User: The target is the beta-lactamase hydrolase-like protein phosphatase-like domain-containing protein.

Target sequence: MTKSLWMGMVLALSMTTTSLCVATSDFSRALNANLSVSGQMTPEKFKILLQDGFKSVIVNRPDQEAGNTVKVNQLRDIAEKSRVSVIYQPVSSGAISQADVQEFAKYYNELPKPILMVCRSGSRSAALFNQAKAQGLIHE

Starting binder: DEEERKRRLRDEAERYLRQAERAGEERGFTPAMLRVEGAMWDVDRAIDTGASLFSLQIALARLIRELKRLAAQQ

The predicted pose of the binder on its target:
């Protein structure tokens, strides 16, 4: 009697795991349902990510940072066609301040979700989120 | 001393991070570049979290290895 139930449950779990093809988001990494991070953009990568349905973008990489060849105004020009806001919050690598965390928390709480954050690799953006979350500053 | 070793390692890491970025601009979305991107994230994370010298050395070694593998495919 119980043996037929466990076979059905196994098949159902197999079916539901296919919906986790998160590999299509190889260009971004979700931190929660409302926020993803990504590394340096090209115009092509950014256009693909905007098709994923992000409503807001926060750019954490300073335009003047060495190696940054795609500036925030280029990203804004691309995003305007999709009516997506691009916020410039530059944060230097290895130099995240409490003021940066508080400023990010204000953006997170006010901006339309889902949010895409962009820096060199996504690490700086993730640190802002994790610190704001740990301090209780954001409404998840 | 240890602080000078950390500074030199951070400078070396920044040079390889810049090299990885240029490779990405030239090659776009490939499986090899995704591995390089993952290694870059590990290096940046070590910098952004104040990880130990050893942890940064390990992360940087991975980035250098992935860059060499990418170059060998040319």
């Amino acid at each position: 009697m119980t043996k037929s139930l466990w076979m059905g449950m196994v098949l159902a779990l197999s079916m539901t795991t296919t919906s986790l093809c998160v590999a299509t988001s190889d260009f971004s990494r979700a931190l929660n349902a409302n926020l993803s991070v990504s590394g340096q953009m090209t115009p092509e990568k950014f256009k693909i990510l905007l098709q994923d349905g992000f409503k807001s973008v926060i750019v954490n990489r300073p335009d003047q940072e060495a190696g940054n060849t795609v500036k925030v105004n280029q990203l804004r020009d691309i995003a305007e066609k999709s009516r997506v806001s691009v916020i410039y919050q530059p944060v230097s690598s290895g130099a995240i301040s409490q003021a940066d965390v508080q400023e990010f928390a204000k953006y997170y709480n006010e901006l339309p979700k889902p949010i895409l954050m962009v820096c060199r690799s996504g690490s700086r953006s993730a640190a802002l989120f994790n610190q704001a979350k740990a301090q209780g500053l954001i409404h998840e | 001393d240890e602080e000078e070793r950390k500074r030199r390692l951070r400078d070396e890491a920044e040079r390889y991070l810049r090299q990885a970025e240029r490779a990405g601009e030239e090659r776009g979305f490939t499986p090899a570049m995704l591995r390089v991107e993952g290694a870059m994230w590990d290096v940046d994370r070590a910098i952004d979290t104040g990880a130990s010298l050893f942890s940064l050395q390990i992360a940087l070694a991975r980035l250098i290895r992935e860059l060499k593998r990418l170059a060998a495919q040319q």

None of these binders has been made or tested, so all structures and binding effects are predictions.

Which way do the binder swaps Glu21→Asp and Glu37→Lys shift affinity?

Advisor: Downward, by prediction. Glu21, on helix 1, forms a salt bridge with target Arg61 and rests against target Arg120, while Glu37, on helix 2, has no steady partner. The variant cannot be placed reliably. The shorter aspartate may fall short of target Arg61, but either swap could be responsible.

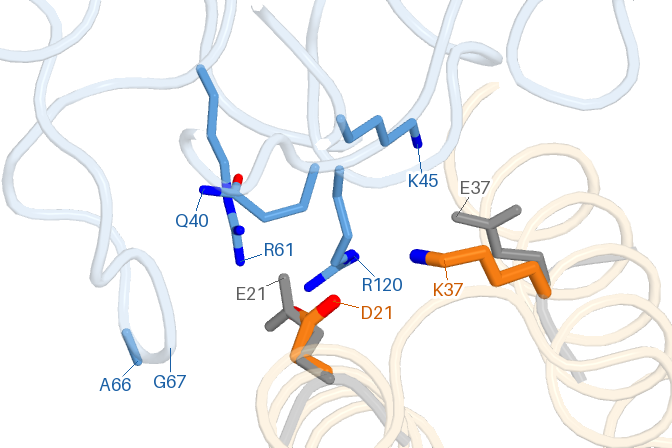
Glu21→Asp and Glu37→Lys overlaid on the earlier pose near target Gln40, Arg61 and Arg120, with old side chains gray, new ones orange and target residues blue. Only one of the repeated predictions is pictured each time, with dashes for its possible hydrogen bonds; the description keeps to bonds found in a majority of the models.

User: Would Phe29→Leu count as affinity-maturing?

Advisor: No, it erodes predicted affinity. This binder loop residue lies against target Phe27 and Lys45, and with leucine the binding pose becomes uncertain. The smaller side chain probably covers less of that surface.

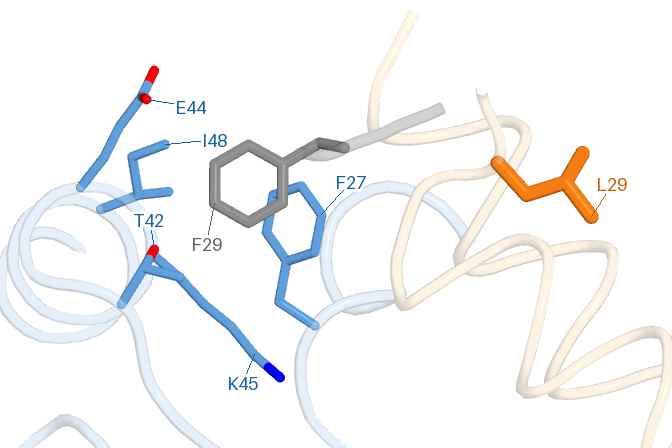
Phe29→Leu overlaid on the earlier pose beside target Phe27 and Lys45.

User: Is the version with Phe29→Arg and Arg65→Glu a better binder than the starting design?

Advisor: Yes, it is predicted to bind better and becomes the best design so far. Binder Arg29 keeps contact with target Phe27, leans on target Asp26 instead of Lys45, and hydrogen-bonds to the Asp26 backbone. Position 65, on helix 3, has no steady contact either way. The loop is thus the likelier source of the gain, though neither swap is isolated.

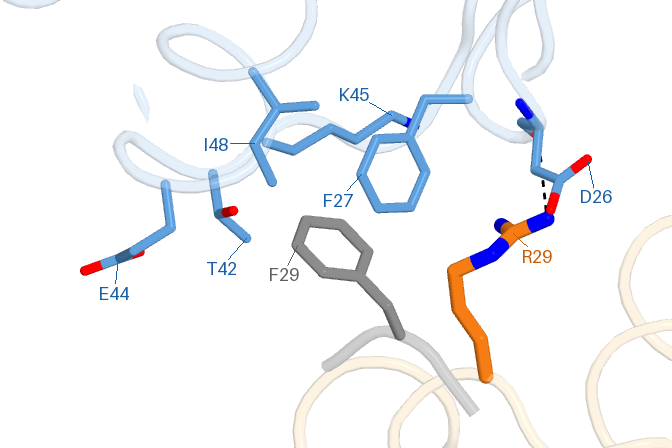
Phe29→Arg beside target Asp26, Phe27 and Lys45.

User: Do Asp44→Lys and Asp48→Lys sacrifice binding strength?

Advisor: Yes, predicted strength falls sharply. On helix 2, Asp44 forms a salt bridge with target Arg120 and a hydrogen bond with target Ser121. Asp48 hydrogen-bonds to target Ser123 and the backbones of target Gly94 and Arg124. The lysines leave no dependable pose, plausibly because they cannot accept hydrogen bonds and bring positive charge toward arginines.

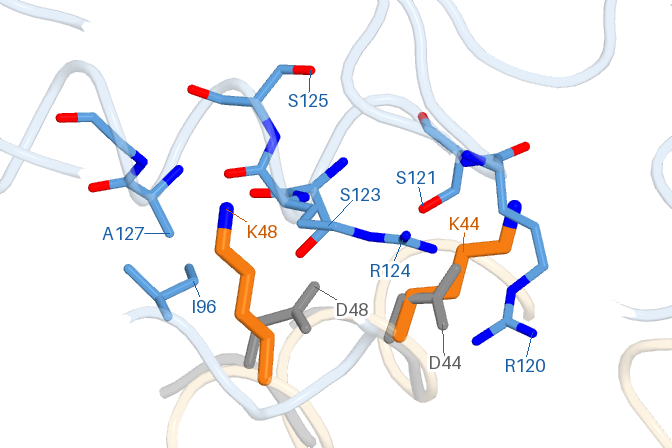
Asp44→Lys and Asp48→Lys overlaid on the earlier pose near target Arg120, Ser121, Ser123 and Arg124.

User: Where does Asp48→Ala alone move affinity?

Advisor: Steeply downward in the prediction, with no clear binding pose left. Alanine removes the carboxylate that links target Gly94, Ser123 and Arg124. It adds neither bulk nor positive charge, which suggests that those bonds themselves matter.

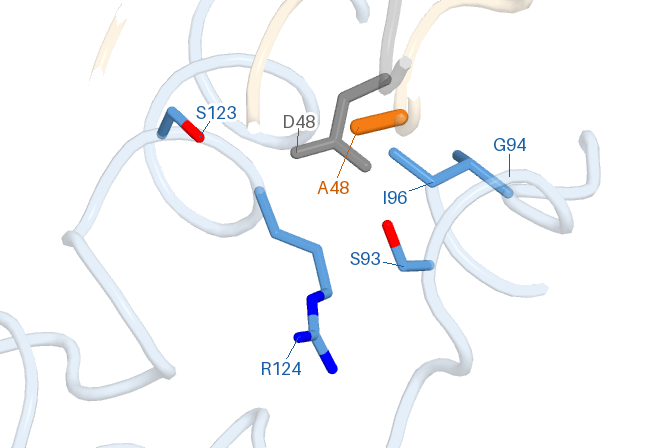
Asp48→Ala near target Gly94, Ser123 and Arg124.

User: Would Glu37→Tyr with Gly38→Asp mature affinity?

Advisor: Yes, predicted affinity rises, and both swaps carry forward. Neither helix 2 position has a steady contact beforehand. Now Tyr37 hydrogen-bonds to target Gln40, and Asp38 forms a salt bridge with the target's Arg29. Either or both could explain the gain.

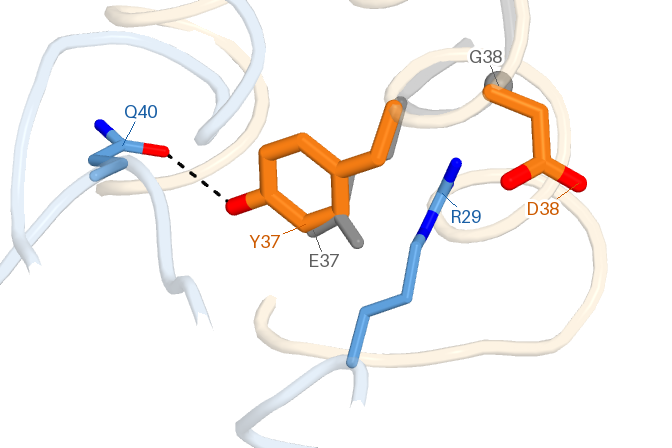
Glu37→Tyr and Gly38→Asp with target Arg29 and Gln40.

User: Is the Asp48→Tyr version better than the best design so far?

Advisor: No, it is predicted to be a far poorer binder, with no settled pose. The bulky, neutral ring probably cannot reproduce aspartate's compact hydrogen bonding among target Gly94, Ser123 and Arg124.

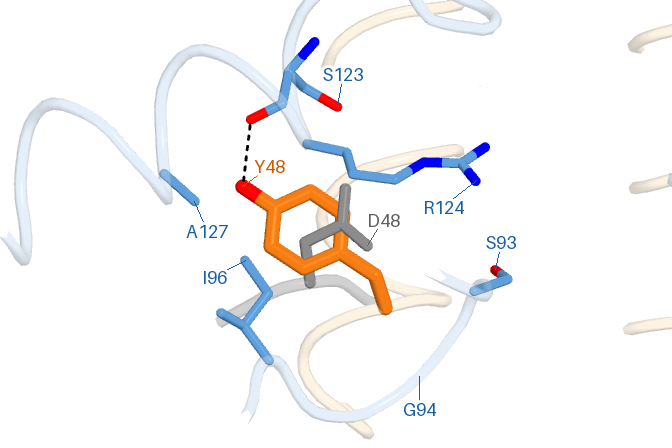
Asp48→Tyr near target Gly94, Ser123 and Arg124.

User: Do Leu17→Ile and Ile47→Thr cost binding strength?

Advisor: Yes, the predicted cost is large. Leu17, on helix 1, sits against target Arg120, and Ile47, on helix 2, grazes target Ser93 and Gly94. The variant has no reliable placement. Branching nearer the backbone at 17 or added polarity at 47 might disturb packing, but this round cannot separate them.

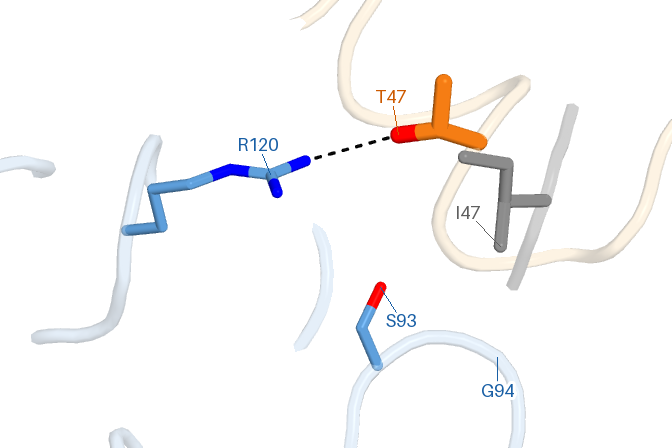
Ile47→Thr with target Ser93, Gly94 and Arg120.

User: In which direction do Glu21→Leu and Asp38→Tyr push affinity?

Advisor: Downward, with a large drop expected. The swaps remove the acids that pair with target Arg61 and Arg29, respectively, and the pose becomes uncertain. Neutral side chains presumably suit these arginines less well, though each swap's share is unknown.

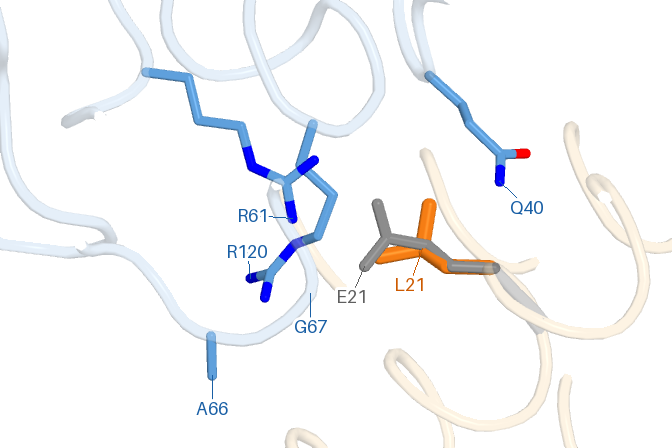
Glu21→Leu overlaid on the earlier pose near target Gln40, Arg61 and Arg120.

User: Is Arg18→Leu an affinity-maturing change?

Advisor: Yes, modelled affinity improves, and the swap is kept. On helix 1, arginine only brushes target Ala66, and leucine brushes target Ala66 and Gly67. Such light contacts do not explain the gain.

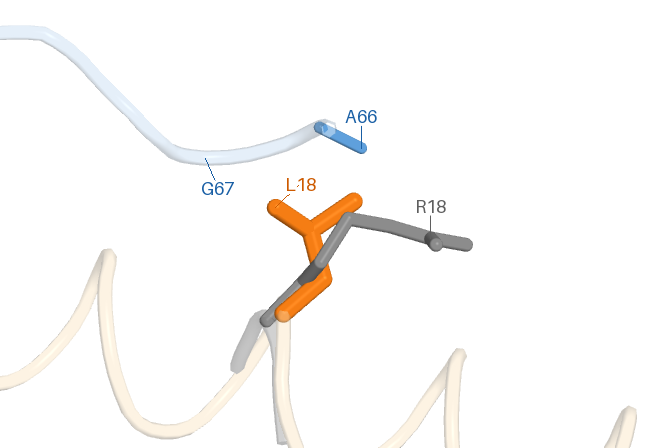
Arg18→Leu beside target Ala66 and Gly67.

User: Does Arg10→Phe make a better binder than the best design so far?

Advisor: No, a poorer one is predicted. Arg10, on helix 1, hydrogen-bonds to the backbone of target Ser93. Phenylalanine's ring has no equivalent donor and finds no lasting contact.

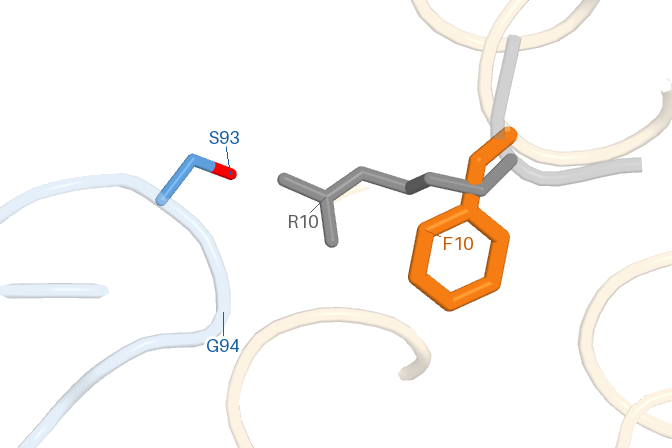
Arg10→Phe near target Ser93 and Gly94.

User: Does Tyr37→Asn give up binding strength?

Advisor: Yes, a great deal in the prediction. Asparagine loses the hydrogen bond to target Gln40, probably for lack of reach. The binder's loop also seems to shift, since its Arg29 loses the bond to the backbone of target Asp26 and no longer sits near the like charge of target Lys45.

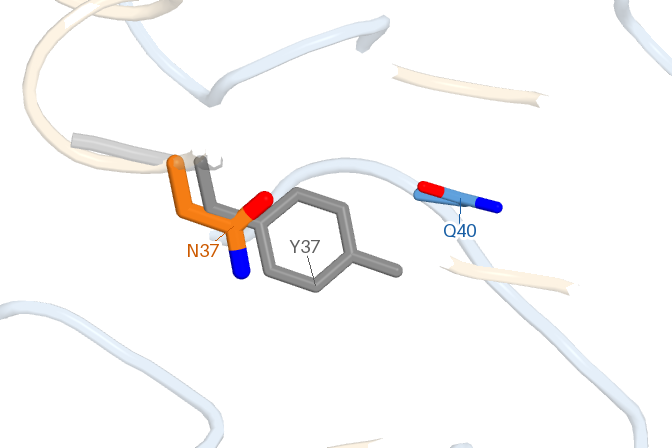
Tyr37→Asn with target Gln40.

User: Which way does Arg10→Ala shift affinity?

Advisor: Downward, by prediction. Alanine makes no steady contact and forfeits the bond to the backbone of target Ser93. With both a small and a large nonpolar replacement faring worse, that bond is the likely reason.

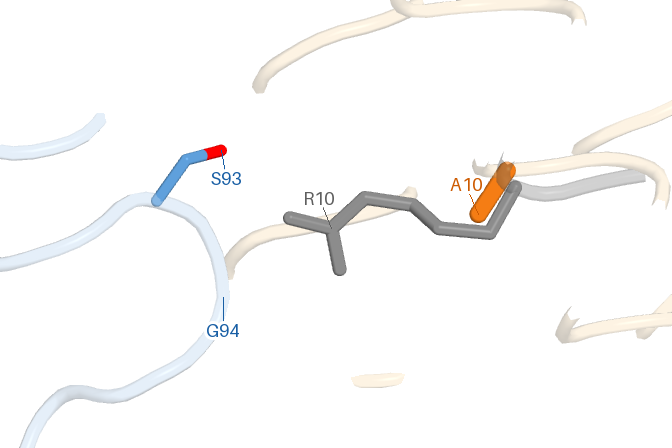
Arg10→Ala near target Ser93 and Gly94.

User: Would Glu21→Arg with Trp41→Glu mature affinity?

Advisor: No, predicted affinity erodes severely, and no convincing pose remains. Trp41, on helix 2, spreads across the target's Arg29, Val37, Ser121, Gly122, Ser123 and Ala126, a surface glutamate is unlikely to cover. Arg21 also puts a positive charge where an acid pairs with target Arg61. Both changes may contribute.

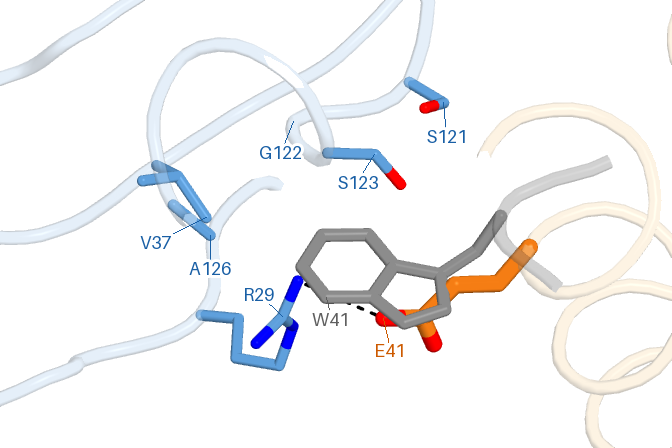
Trp41→Glu among target Arg29, Val37, Ser121, Gly122, Ser123 and Ala126.

User: Is the Phe54→Glu version better than the best design so far?

Advisor: Yes, it is the better predicted binder and carries forward. Neither side chain at this helix 3 position steadily contacts the target. Elsewhere, binder Leu34 gains contact with target Asp26, while binder Glu21 lets go of target Gln40 and binder Tyr37 loses its hydrogen bond to it. These shifts do not clearly explain the improvement.

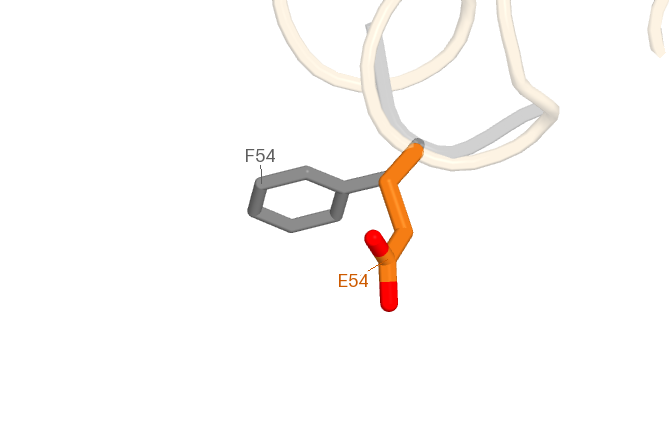
Phe54→Glu, with no target residue close enough to be drawn.

User: Do Glu21→Met and Arg29→His sacrifice binding strength?

Advisor: Yes, the computed loss is large. Met21 touches target Gln40 but gives up the salt bridge with target Arg61 and the contact with target Arg120. His29 stays against target Phe27 but loses target Asp26, with which the arginine by now forms a salt bridge. Binder Leu34 also leaves that aspartate. Lost charge pairing at either site is a plausible cause.

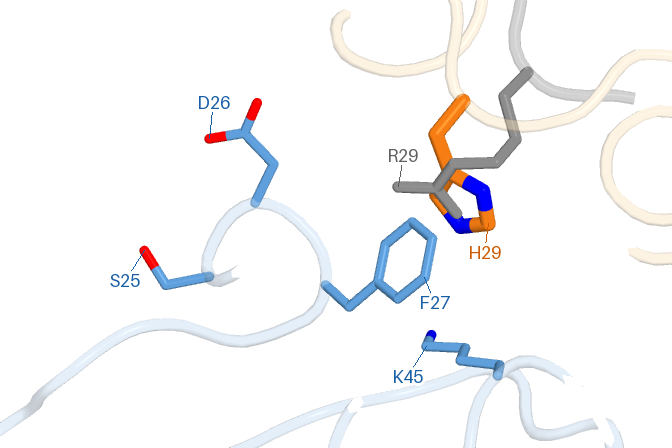
Binder Arg29→His near target Asp26, Phe27 and Lys45.

User: Where does Glu25→Leu take affinity?

Advisor: Upward in the prediction, so it joins the best design so far. Glu25, on helix 1, only skims target Gly67 and Thr69, whereas leucine settles against target Gln40. Binder Glu21 regains its contact and backbone hydrogen bond with that glutamine, and binder Arg10 adds a bond to target Ser93. The nonpolar contact may seat the helix better.

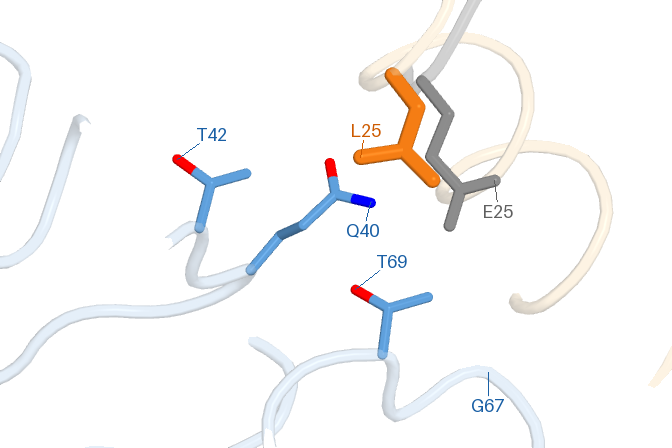
Glu25→Leu near target Gln40, Gly67 and Thr69.

User: Would Trp41→Thr with Asp48→Glu count as affinity-maturing?

Advisor: No, expected affinity drops sharply. Thr41 offers only a backbone hydrogen bond to target Ser123 in place of tryptophan's broad coverage. Glu48 still bonds to the backbone of target Gly94 and gains a hydrogen bond to target Ser93 and a salt bridge with target Arg124, but loses aspartate's bonds to Ser123 and the Arg124 backbone. Binder Leu25 and Tyr37 also stop resting on target Gln40. The new contacts apparently cannot compensate, though neither swap can be blamed alone.

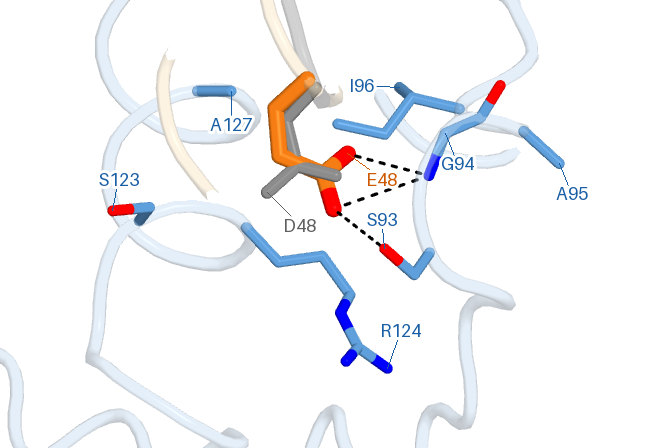
Asp48→Glu among target Ser93, Gly94, Ser123 and Arg124.

User: Does Ile47→His give a better binder than the best design so far?

Advisor: No, it is predicted to bind less well. Both side chains merely graze target Ser93 and Gly94, but with histidine, binder Arg10 loses its hydrogen bonds to Ser93. The harm may therefore be indirect.

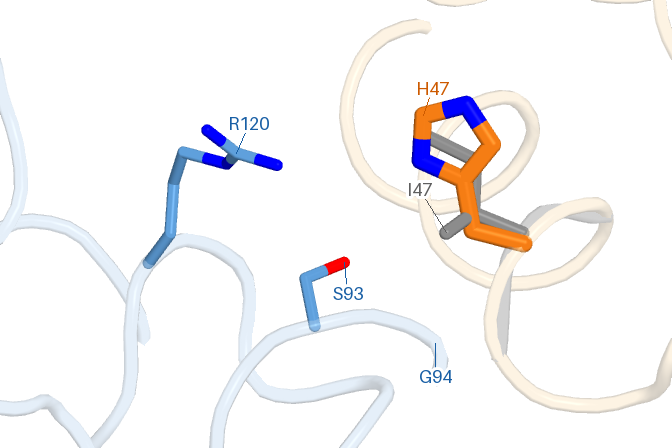
Ile47→His with target Ser93, Gly94 and Arg120.

User: Which design is best overall?

Advisor: The one carrying Arg18→Leu, Glu25→Leu, Phe29→Arg, Glu37→Tyr, Gly38→Asp, Phe54→Glu and Arg65→Glu. It is predicted to bind far better than the start, with a confidently modelled interface.

Final sequence: DEEERKRRLRDEAERYLLQAERAGLERGRTPAMLRVYDAMWDVDRAIDTGASLESLQIALARLIEELKRLAAQQ

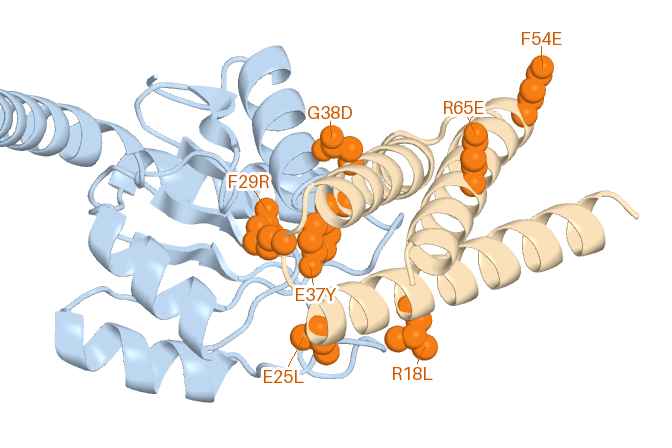
The final complex, with the target pale blue, the binder pale orange and side chains that differ from the start as orange spheres.

User: What does this target want from a binder?

Advisor: The predictions favor binder acids facing the target's arginines: Glu14 and Asp44 at Arg120, Glu21 at Arg61, and Asp38 at Arg29. Single swaps most strongly support binder Asp48, a compact acceptor for target Gly94, Ser123 and Arg124, and binder Tyr37, long enough to reach target Gln40. They also favor a long donor, binder Arg10, at target Ser93.

For packing, the favored binder has a broad aromatic at 41, leucines at 17 and 25 against target Arg120 and Gln40, and a loop arginine at 29 against target Asp26 and Phe27. Evidence for positions 17, 21, 38, 41 and 44 comes only from paired swaps, and Glu14 is never varied. Binder Leu18 and Glu54 help without a clear contact explanation.

The predictions argue against neutralizing or reversing the bonded acids, shrinking the binder's Tyr37 or Trp41, making position 10 nonpolar, or putting a polar side chain at 47.